The starting design is an 80-residue helical minibinder set against a metal dependent phosphohydrolase from Nitrosomonadales.

Target sequence: MAFLTTFTGRKVDYANPQPDQINIIDIATALSRECRYAGHASHFYSVAQHSVLCSRIALPEFAIEVLLHDAAEAYLKDIPSPLKAMLPDYKLLEERFDQAVRVHFGLPEQPSPAVKEADNILLVTEIRDLFGGRVLHKTPIAAEPMSDRIWPLSPETAKDQFMDRFNFLSR

Starting design: SRFFELFKDAKSFDEFLALLEKEDPELFKKLIDYNFKKGKGGFLIDLEDLYYFFKDGFITEEELEKRFDEIMEKFEKKVQ

Helix 4 supplies most of the interface, laying binder I45, E48, Y52, F53 and D56 across target helices and the target loop from M146 to S154. Helix 2 adds salt bridges from D14 to target R56 and R165, while helix 3 rests F36 against target A58 and L59. All structures and outcomes described here are computational estimates, and none has been measured.

Each round is compared with the best design so far, called the reference. Substituted positions always belong to the binder.

## Round 1

The substitutions are F to E at position 13, D to V at 49 and K to F at 55. F13 rests on target R56, D49 grazes the region around target R149, and K55 has no steady partner.

Predicted binding is far weaker, and the complex cannot be modelled reliably, leaving no contacts to explain the loss.

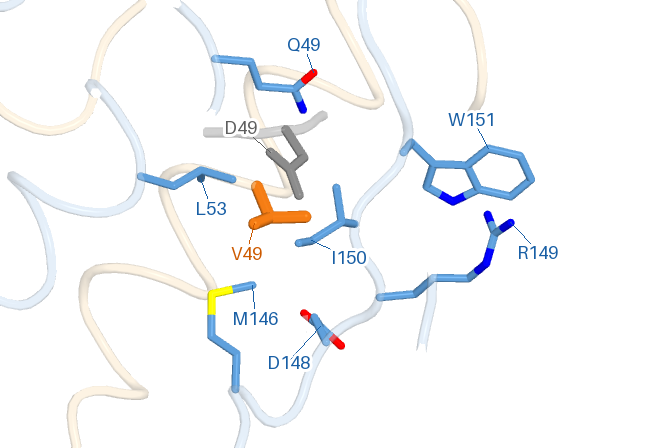
D to V at position 49 near target R149 to W151, with the old side chain gray, the new one orange and target residues blue. Each close-up shows one of several predicted models, with close polar atoms joined by dashes; the discussion ignores those that don't recur across predictions.

## Round 2

This round changes L to Y at position 17, F to I at 36 and K to R at 55. L17 skims target R56, F36 lies against target A58 and L59, and K55 makes no lasting contact.

The variant ranks far lower, with no dependable placement on the target. Isoleucine may cover that patch less well than phenylalanine, but its effect is not isolated.

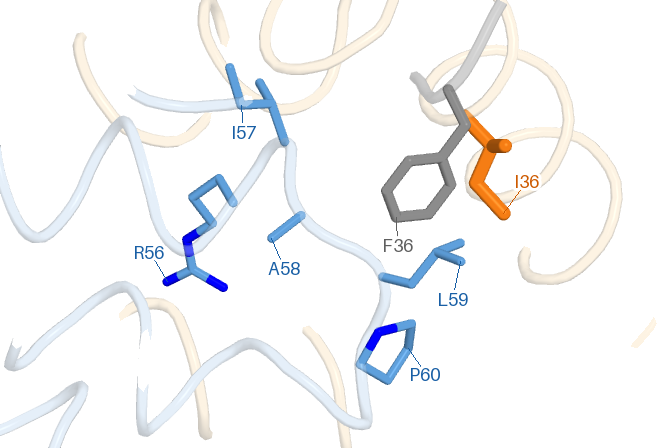
F to I at position 36, overlaid on the reference pose beside target R56 to P60.

## Round 3

F to V at position 36 accompanies E to F at 48 and K to H at 55. F36 contacts target A58 and L59, while E48 forms a salt bridge with target R56 and a hydrogen bond with target Q161.

The set is predicted to be severely damaging, and no clear binding mode emerges. Phenylalanine can make neither of those bonds, which probably contributes.

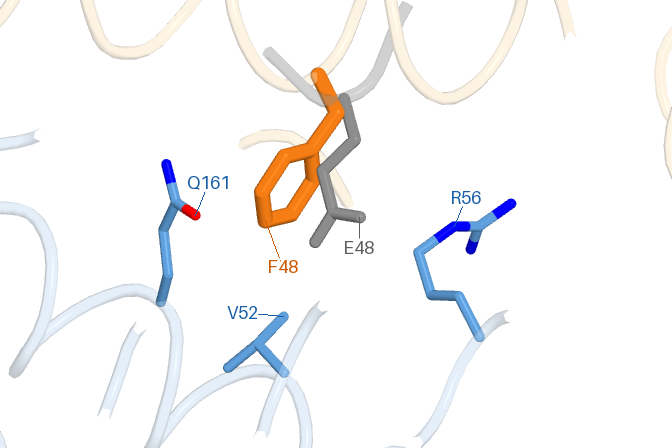
E to F at position 48, with target V52, R56 and Q161.

## Round 4

Helix 4 receives D to E at position 46, E to D at 48 and D to Q at 49. D46 touches the like-charged target D148, E48 bonds to target R56 and Q161, and D49 only brushes the target.

Predicted binding is far stronger, and this variant becomes the reference. Binder Q49 now hydrogen-bonds to the backbone of target R149 and W151, D48 keeps both polar partners, and E46 stays near target D148. Glutamine reaches farther than aspartate and can donate hydrogen bonds, which plausibly suits exposed loop backbone, although the three effects cannot be separated.

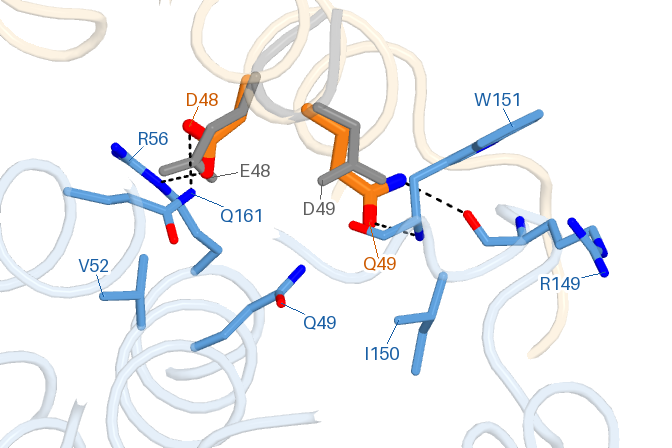
D to Q at position 49 and E to D at 48, with target R56, R149, W151 and Q161.

## Round 5

The variant combines K to Q at position 40, D to Y at 48 and F to W at 53. K40 bonds through its backbone to target S147, D48 pairs with target R56, and F53 leans on target W151.

It ranks far lower. Q40 meets target I121 and E144 instead, and W53 still touches target W151. Y48 gains packing and keeps the bond to target Q161 but forfeits the salt bridge, suggesting that charge matters more here than bulk.

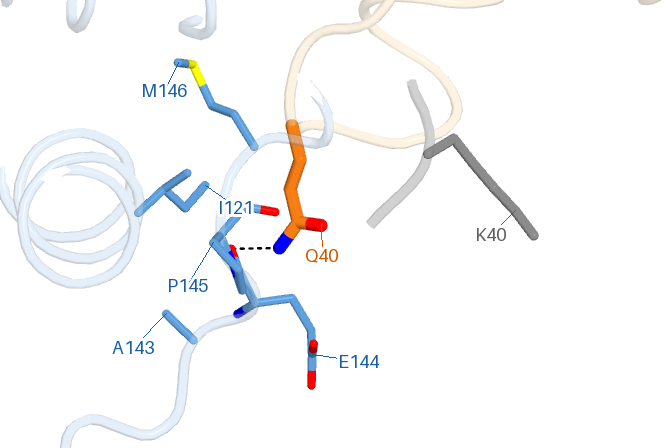
K to Q at position 40 near target I121 and E144, with the old binder overlaid on the new pose.

## Round 6

Here the substitutions are F to Q at position 13, E to R at 46 and D to N at 56. F13 touches target R56, E46 neighbours target D148, and D56 hydrogen-bonds to target S154 and T157.

Together they are predicted to impair binding greatly, and the binder's placement is uncertain. Arginine might be expected to complement target D148, but no benefit shows in this combination.

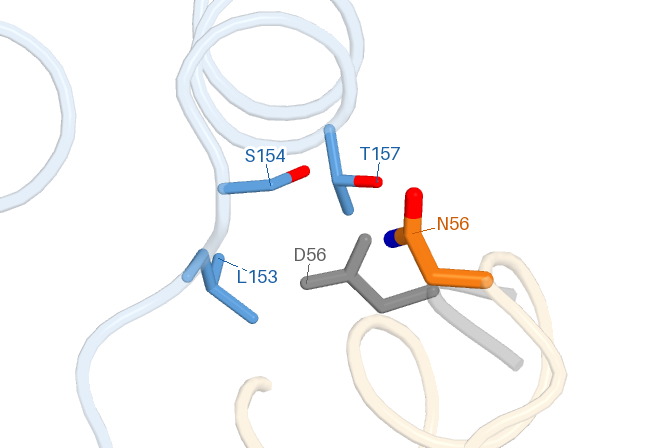
D to N at position 56, overlaid on the reference pose beside target L153, S154 and T157.

## Round 7

D to A at position 14 comes with F to L at 36 and G to I at 42. D14 bridges target R56 and R165, F36 covers target I57 to P60, and the G42 backbone bonds to target S147 and D148.

Predicted binding is weaker. A14 gains a backbone bond to target D164 but loses both salt bridges, L36 reaches only target P60, and I42 scarcely meets target S147. Any of these losses could be responsible.

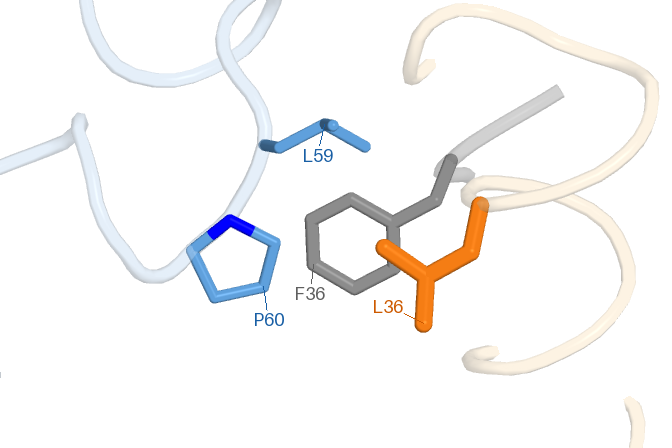
F to L at position 36 near target L59 and P60, with the old binder overlaid on the new pose.

## Round 8

This round introduces F to A at position 13, E to Y at 46 and D to S at 56. The original residues face target R56, D148 and the S154/T157 pair, respectively.

The design ranks far lower. A13 and Y46 make only glancing contacts, and S56 holds no steady partner. Serine, short and neutral, probably cannot reproduce the hydrogen bonds of aspartate.

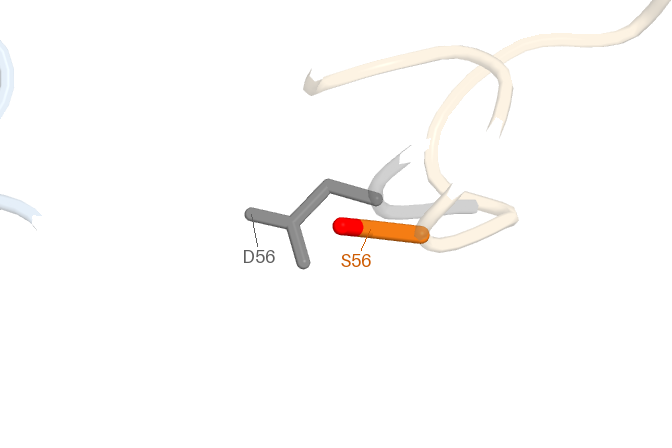
D to S at position 56, with the old binder overlaid on the new pose and no target residue near enough to draw.

## Round 9

The changes are S to H at position 12, F to W at 13 and Q to Y at 49. S12 sits against target D164, F13 against target R56, and binder Q49 bonds to the target loop backbone.

They are predicted to be highly damaging, and no trustworthy complex results. All three side chains grow, so crowding is a possible cause.

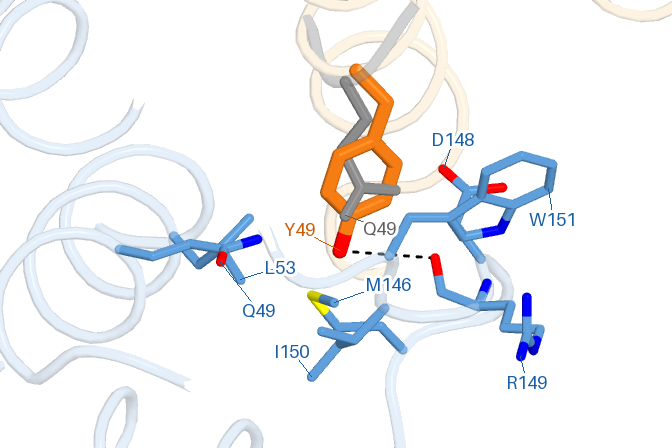
Q to Y at position 49, with target L53, D148, R149 and W151.

## Round 10

D to Q at position 48 joins Y to M at 52 and F to V at 53. D48 pairs with target R56, Y52 spans target L153, T157 and Q161 while bonding to D164, and F53 meets target W151.

Predicted binding is much weaker, without a reliable arrangement of the two chains. Removing a charge and two aromatic rings likely strips helix 4 of too much of its contact surface.

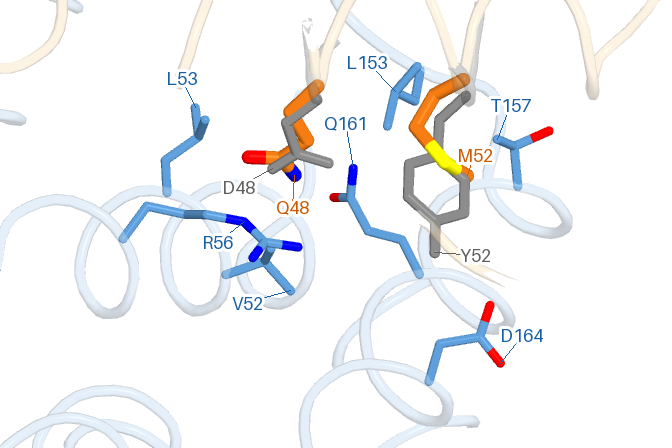
Y to M at position 52 and D to Q at 48, with target R56, L153, T157, Q161 and D164.

## Round 11

This variant carries A to K at position 18, N to E at 35 and D to N at 56. A18 touches target F168, N35 bonds to the backbone of target R56, and D56 engages target S154 and T157.

It ranks far lower. K18 brings positive charge near target R171, E35 has no stable contact, and N56 keeps target T157 but loses S154. Repulsion and missing hydrogen bonds may both contribute.

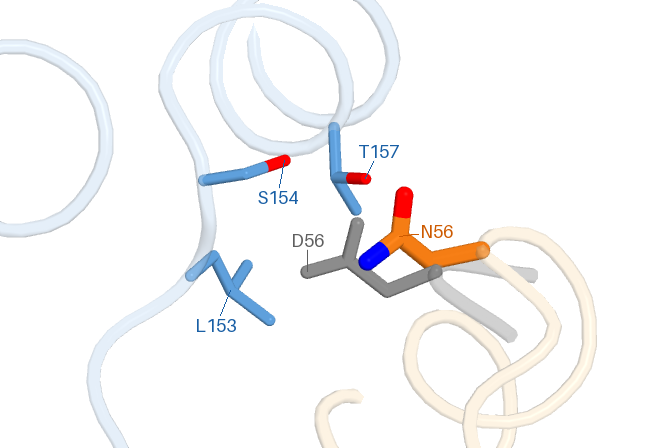
D to N at position 56, with target L153, S154 and T157.

## Round 12

The substitutions are L to K at position 44, E to W at 46 and D to L at 56. L44 grazes target R56, E46 lies near target D148, and D56 bonds to target S154 and T157.

The combination is predicted to impair binding severely, and its geometry is unresolved. One plausible factor is that a leucine side chain cannot accept hydrogen bonds.

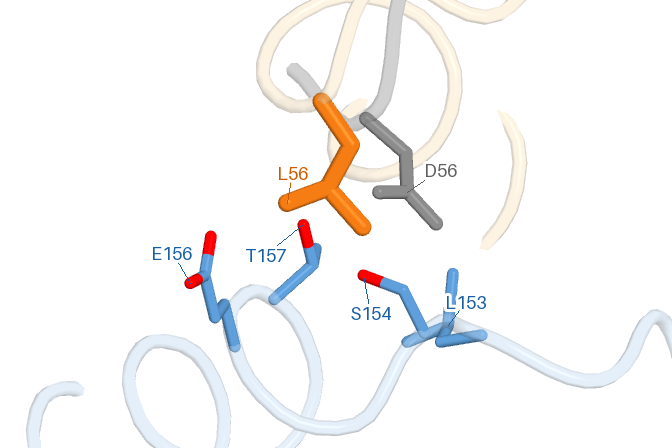
D to L at position 56, overlaid on the reference pose beside target L153, S154, E156 and T157.

## Round 13

N to S at position 35 is combined with D to E at 48 and F to L at 53. N35 bonds to the target R56 backbone, D48 to target R56 and Q161, and F53 rests on target W151.

This design ranks lower. S35 disengages, E48 retains the salt bridge without the bond to target Q161, and L53 of the binder still meets target W151. The shorter acid may fit position 48 better, though the other substitutions could equally account for the result.

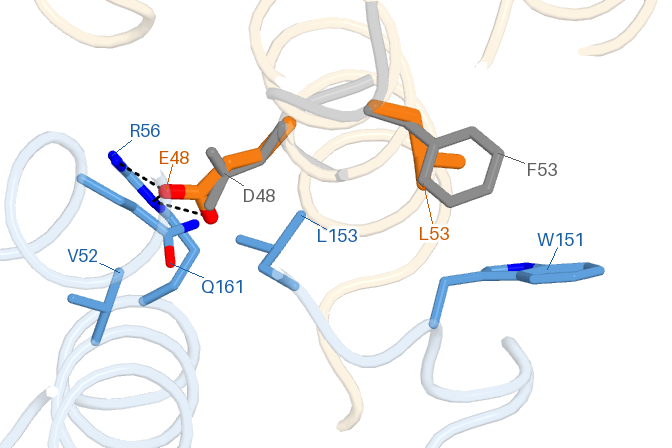
D to E at position 48 and F to L at 53, with target R56, W151 and Q161.

## Round 14

This round makes F to W at position 13, F to V at 36 and D to H at 56. F13 contacts target R56, F36 covers target I57 to P60, and D56 holds target S154 and T157.

Predicted binding is far weaker, and the binder cannot be placed with confidence. Three separate parts of the interface change at once, so the cause remains open.

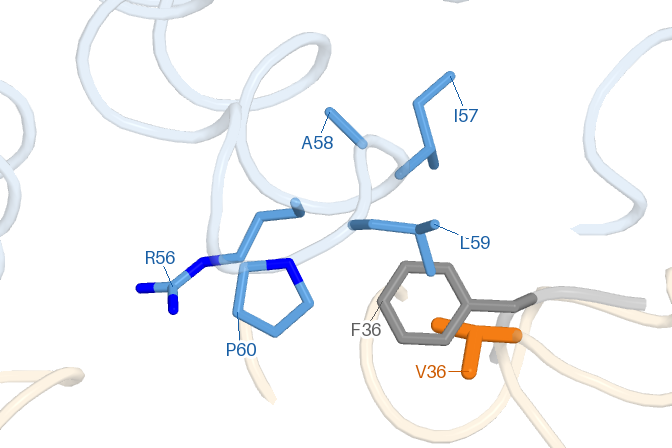
F to V at position 36, overlaid on the reference pose beside target R56 to P60.

## Round 15

The variant has E to K at position 5, F to Q at 13 and A to E at 18. E5 has no regular target partner, F13 lies on target R56, and A18 on target F168.

These substitutions are predicted to improve binding, and all three enter the new reference. E18 keeps the contact with target F168 and adds a salt bridge to target R171, while Q13 only brushes target R56 and K5 remains unengaged. The new charge pair is the likeliest explanation, consistent with the lower rank of the variant bearing lysine here in round 11, though neither round isolates it.

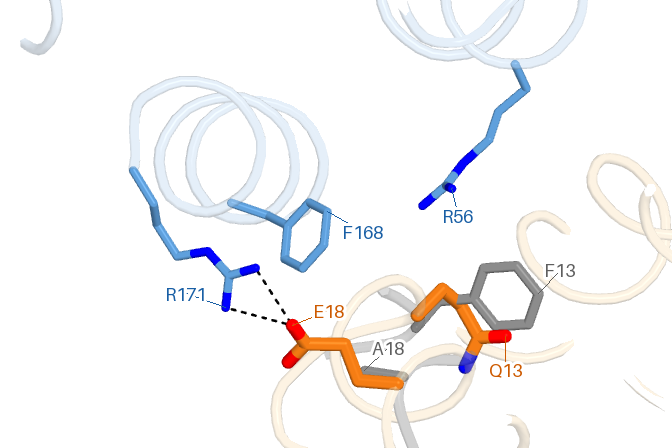
A to E at position 18 and F to Q at 13, with target R56, F168 and R171.

## Round 16

S to N at position 12 accompanies Q to E at 13 and Q to K at 49. S12 touches target D164 and Q13 skims target R56. Binder Q49 rests on target L53 and bonds to target D148, R149 and W151.

The variant ranks far lower and yields no credible complex. Lysine could pair with target D148, but it lacks an amide's ability both to donate and to accept hydrogen bonds, which may matter here.

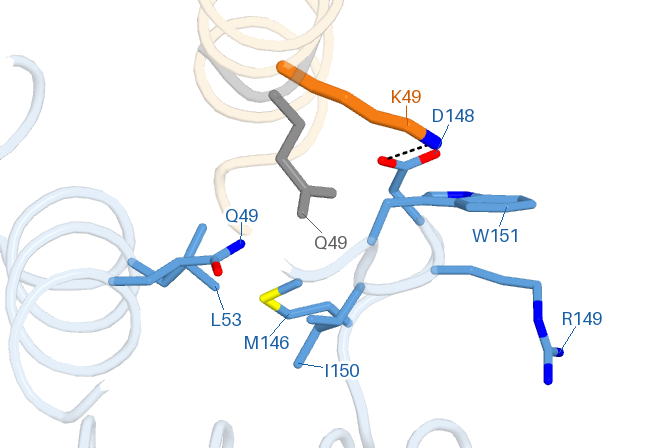
Q to K at position 49, with target L53, D148, R149 and W151.

## Round 17

The changes are K to H at position 11, D to E at 48 and F to I at 53. K11 grazes target D164, D48 engages target R56 and Q161, and F53 contacts target W151.

Predicted binding is weaker. H11 and I53 keep the same partners, but E48 again lacks the bond to target Q161, and binder Q49 loses its contacts with target L53 and D148. As in round 13, the longer acid and the missing ring are both plausible causes and cannot be told apart.

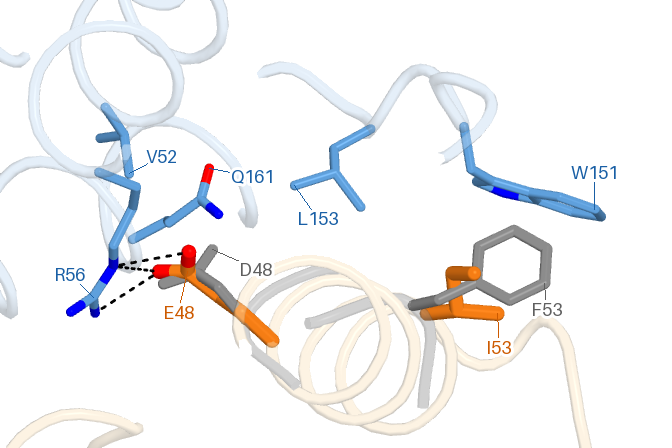
D to E at position 48 and F to I at 53, with target R56, W151 and Q161.

## Round 18

This round brings F to E at position 36, Q to G at 49 and F to S at 53. F36 lies against target L59 and P60, binder Q49 bonds to the target loop, and F53 meets target W151.

The set is predicted to be severely damaging, with no dependable model of the complex. Losing two hydrophobic contacts and the amide probably contributes, and glycine may also loosen helix 4.

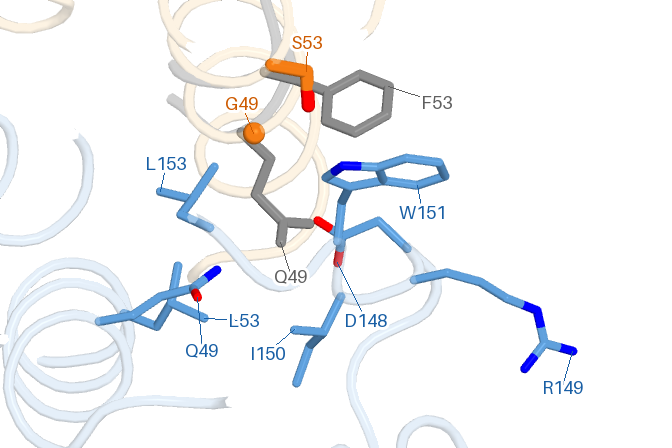
Q to G at position 49 and F to S at 53, with target D148, R149, W151 and L153.

## The resulting design and its interface

The best design is the round 15 variant, whose predicted binding is far stronger than that of the start. It carries E46, D48 and Q49 from round 4, together with K5, Q13 and E18.

Final design: SRFFKLFKDAKSQDEFLELLEKEDPELFKKLIDYNFKKGKGGFLIELDQLYYFFKDGFITEEELEKRFDEIMEKFEKKVQ

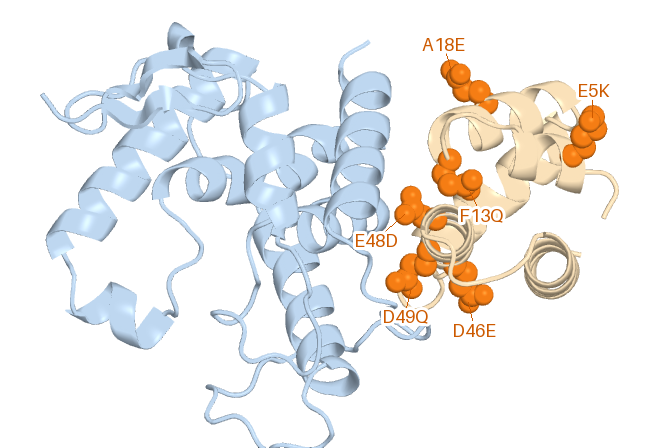
The whole final complex, with the target pale blue, the binder pale orange and side chains that differ from the start as orange spheres.

The predictions favor a binder that meets this target's arginines with acids: D14 against target R56 and R165, E18 against target R171, and D48 between target R56 and Q161. Along the target loop they favor well-placed hydrogen bonds, from glutamine at position 49 to the backbone of target R149 and W151, and from aspartate at 56 to target S154 and T157.

Hydrophobic and aromatic side chains complete the modelled interface, with F36 on target L59 and P60, I45 on target L53, R56 and M146, Y52 across target L153, T157, Q161 and D164, and F53 on target W151. Position 13 does not appear to need a ring.

Because substitutions always come in groups, each preference is an inference. With that caution, the predictions argue against removing the acids at positions 14, 48 or 56, placing positive charge at 18, replacing the glutamine at 49, or exchanging the rings at 36, 52 and 53 for smaller side chains.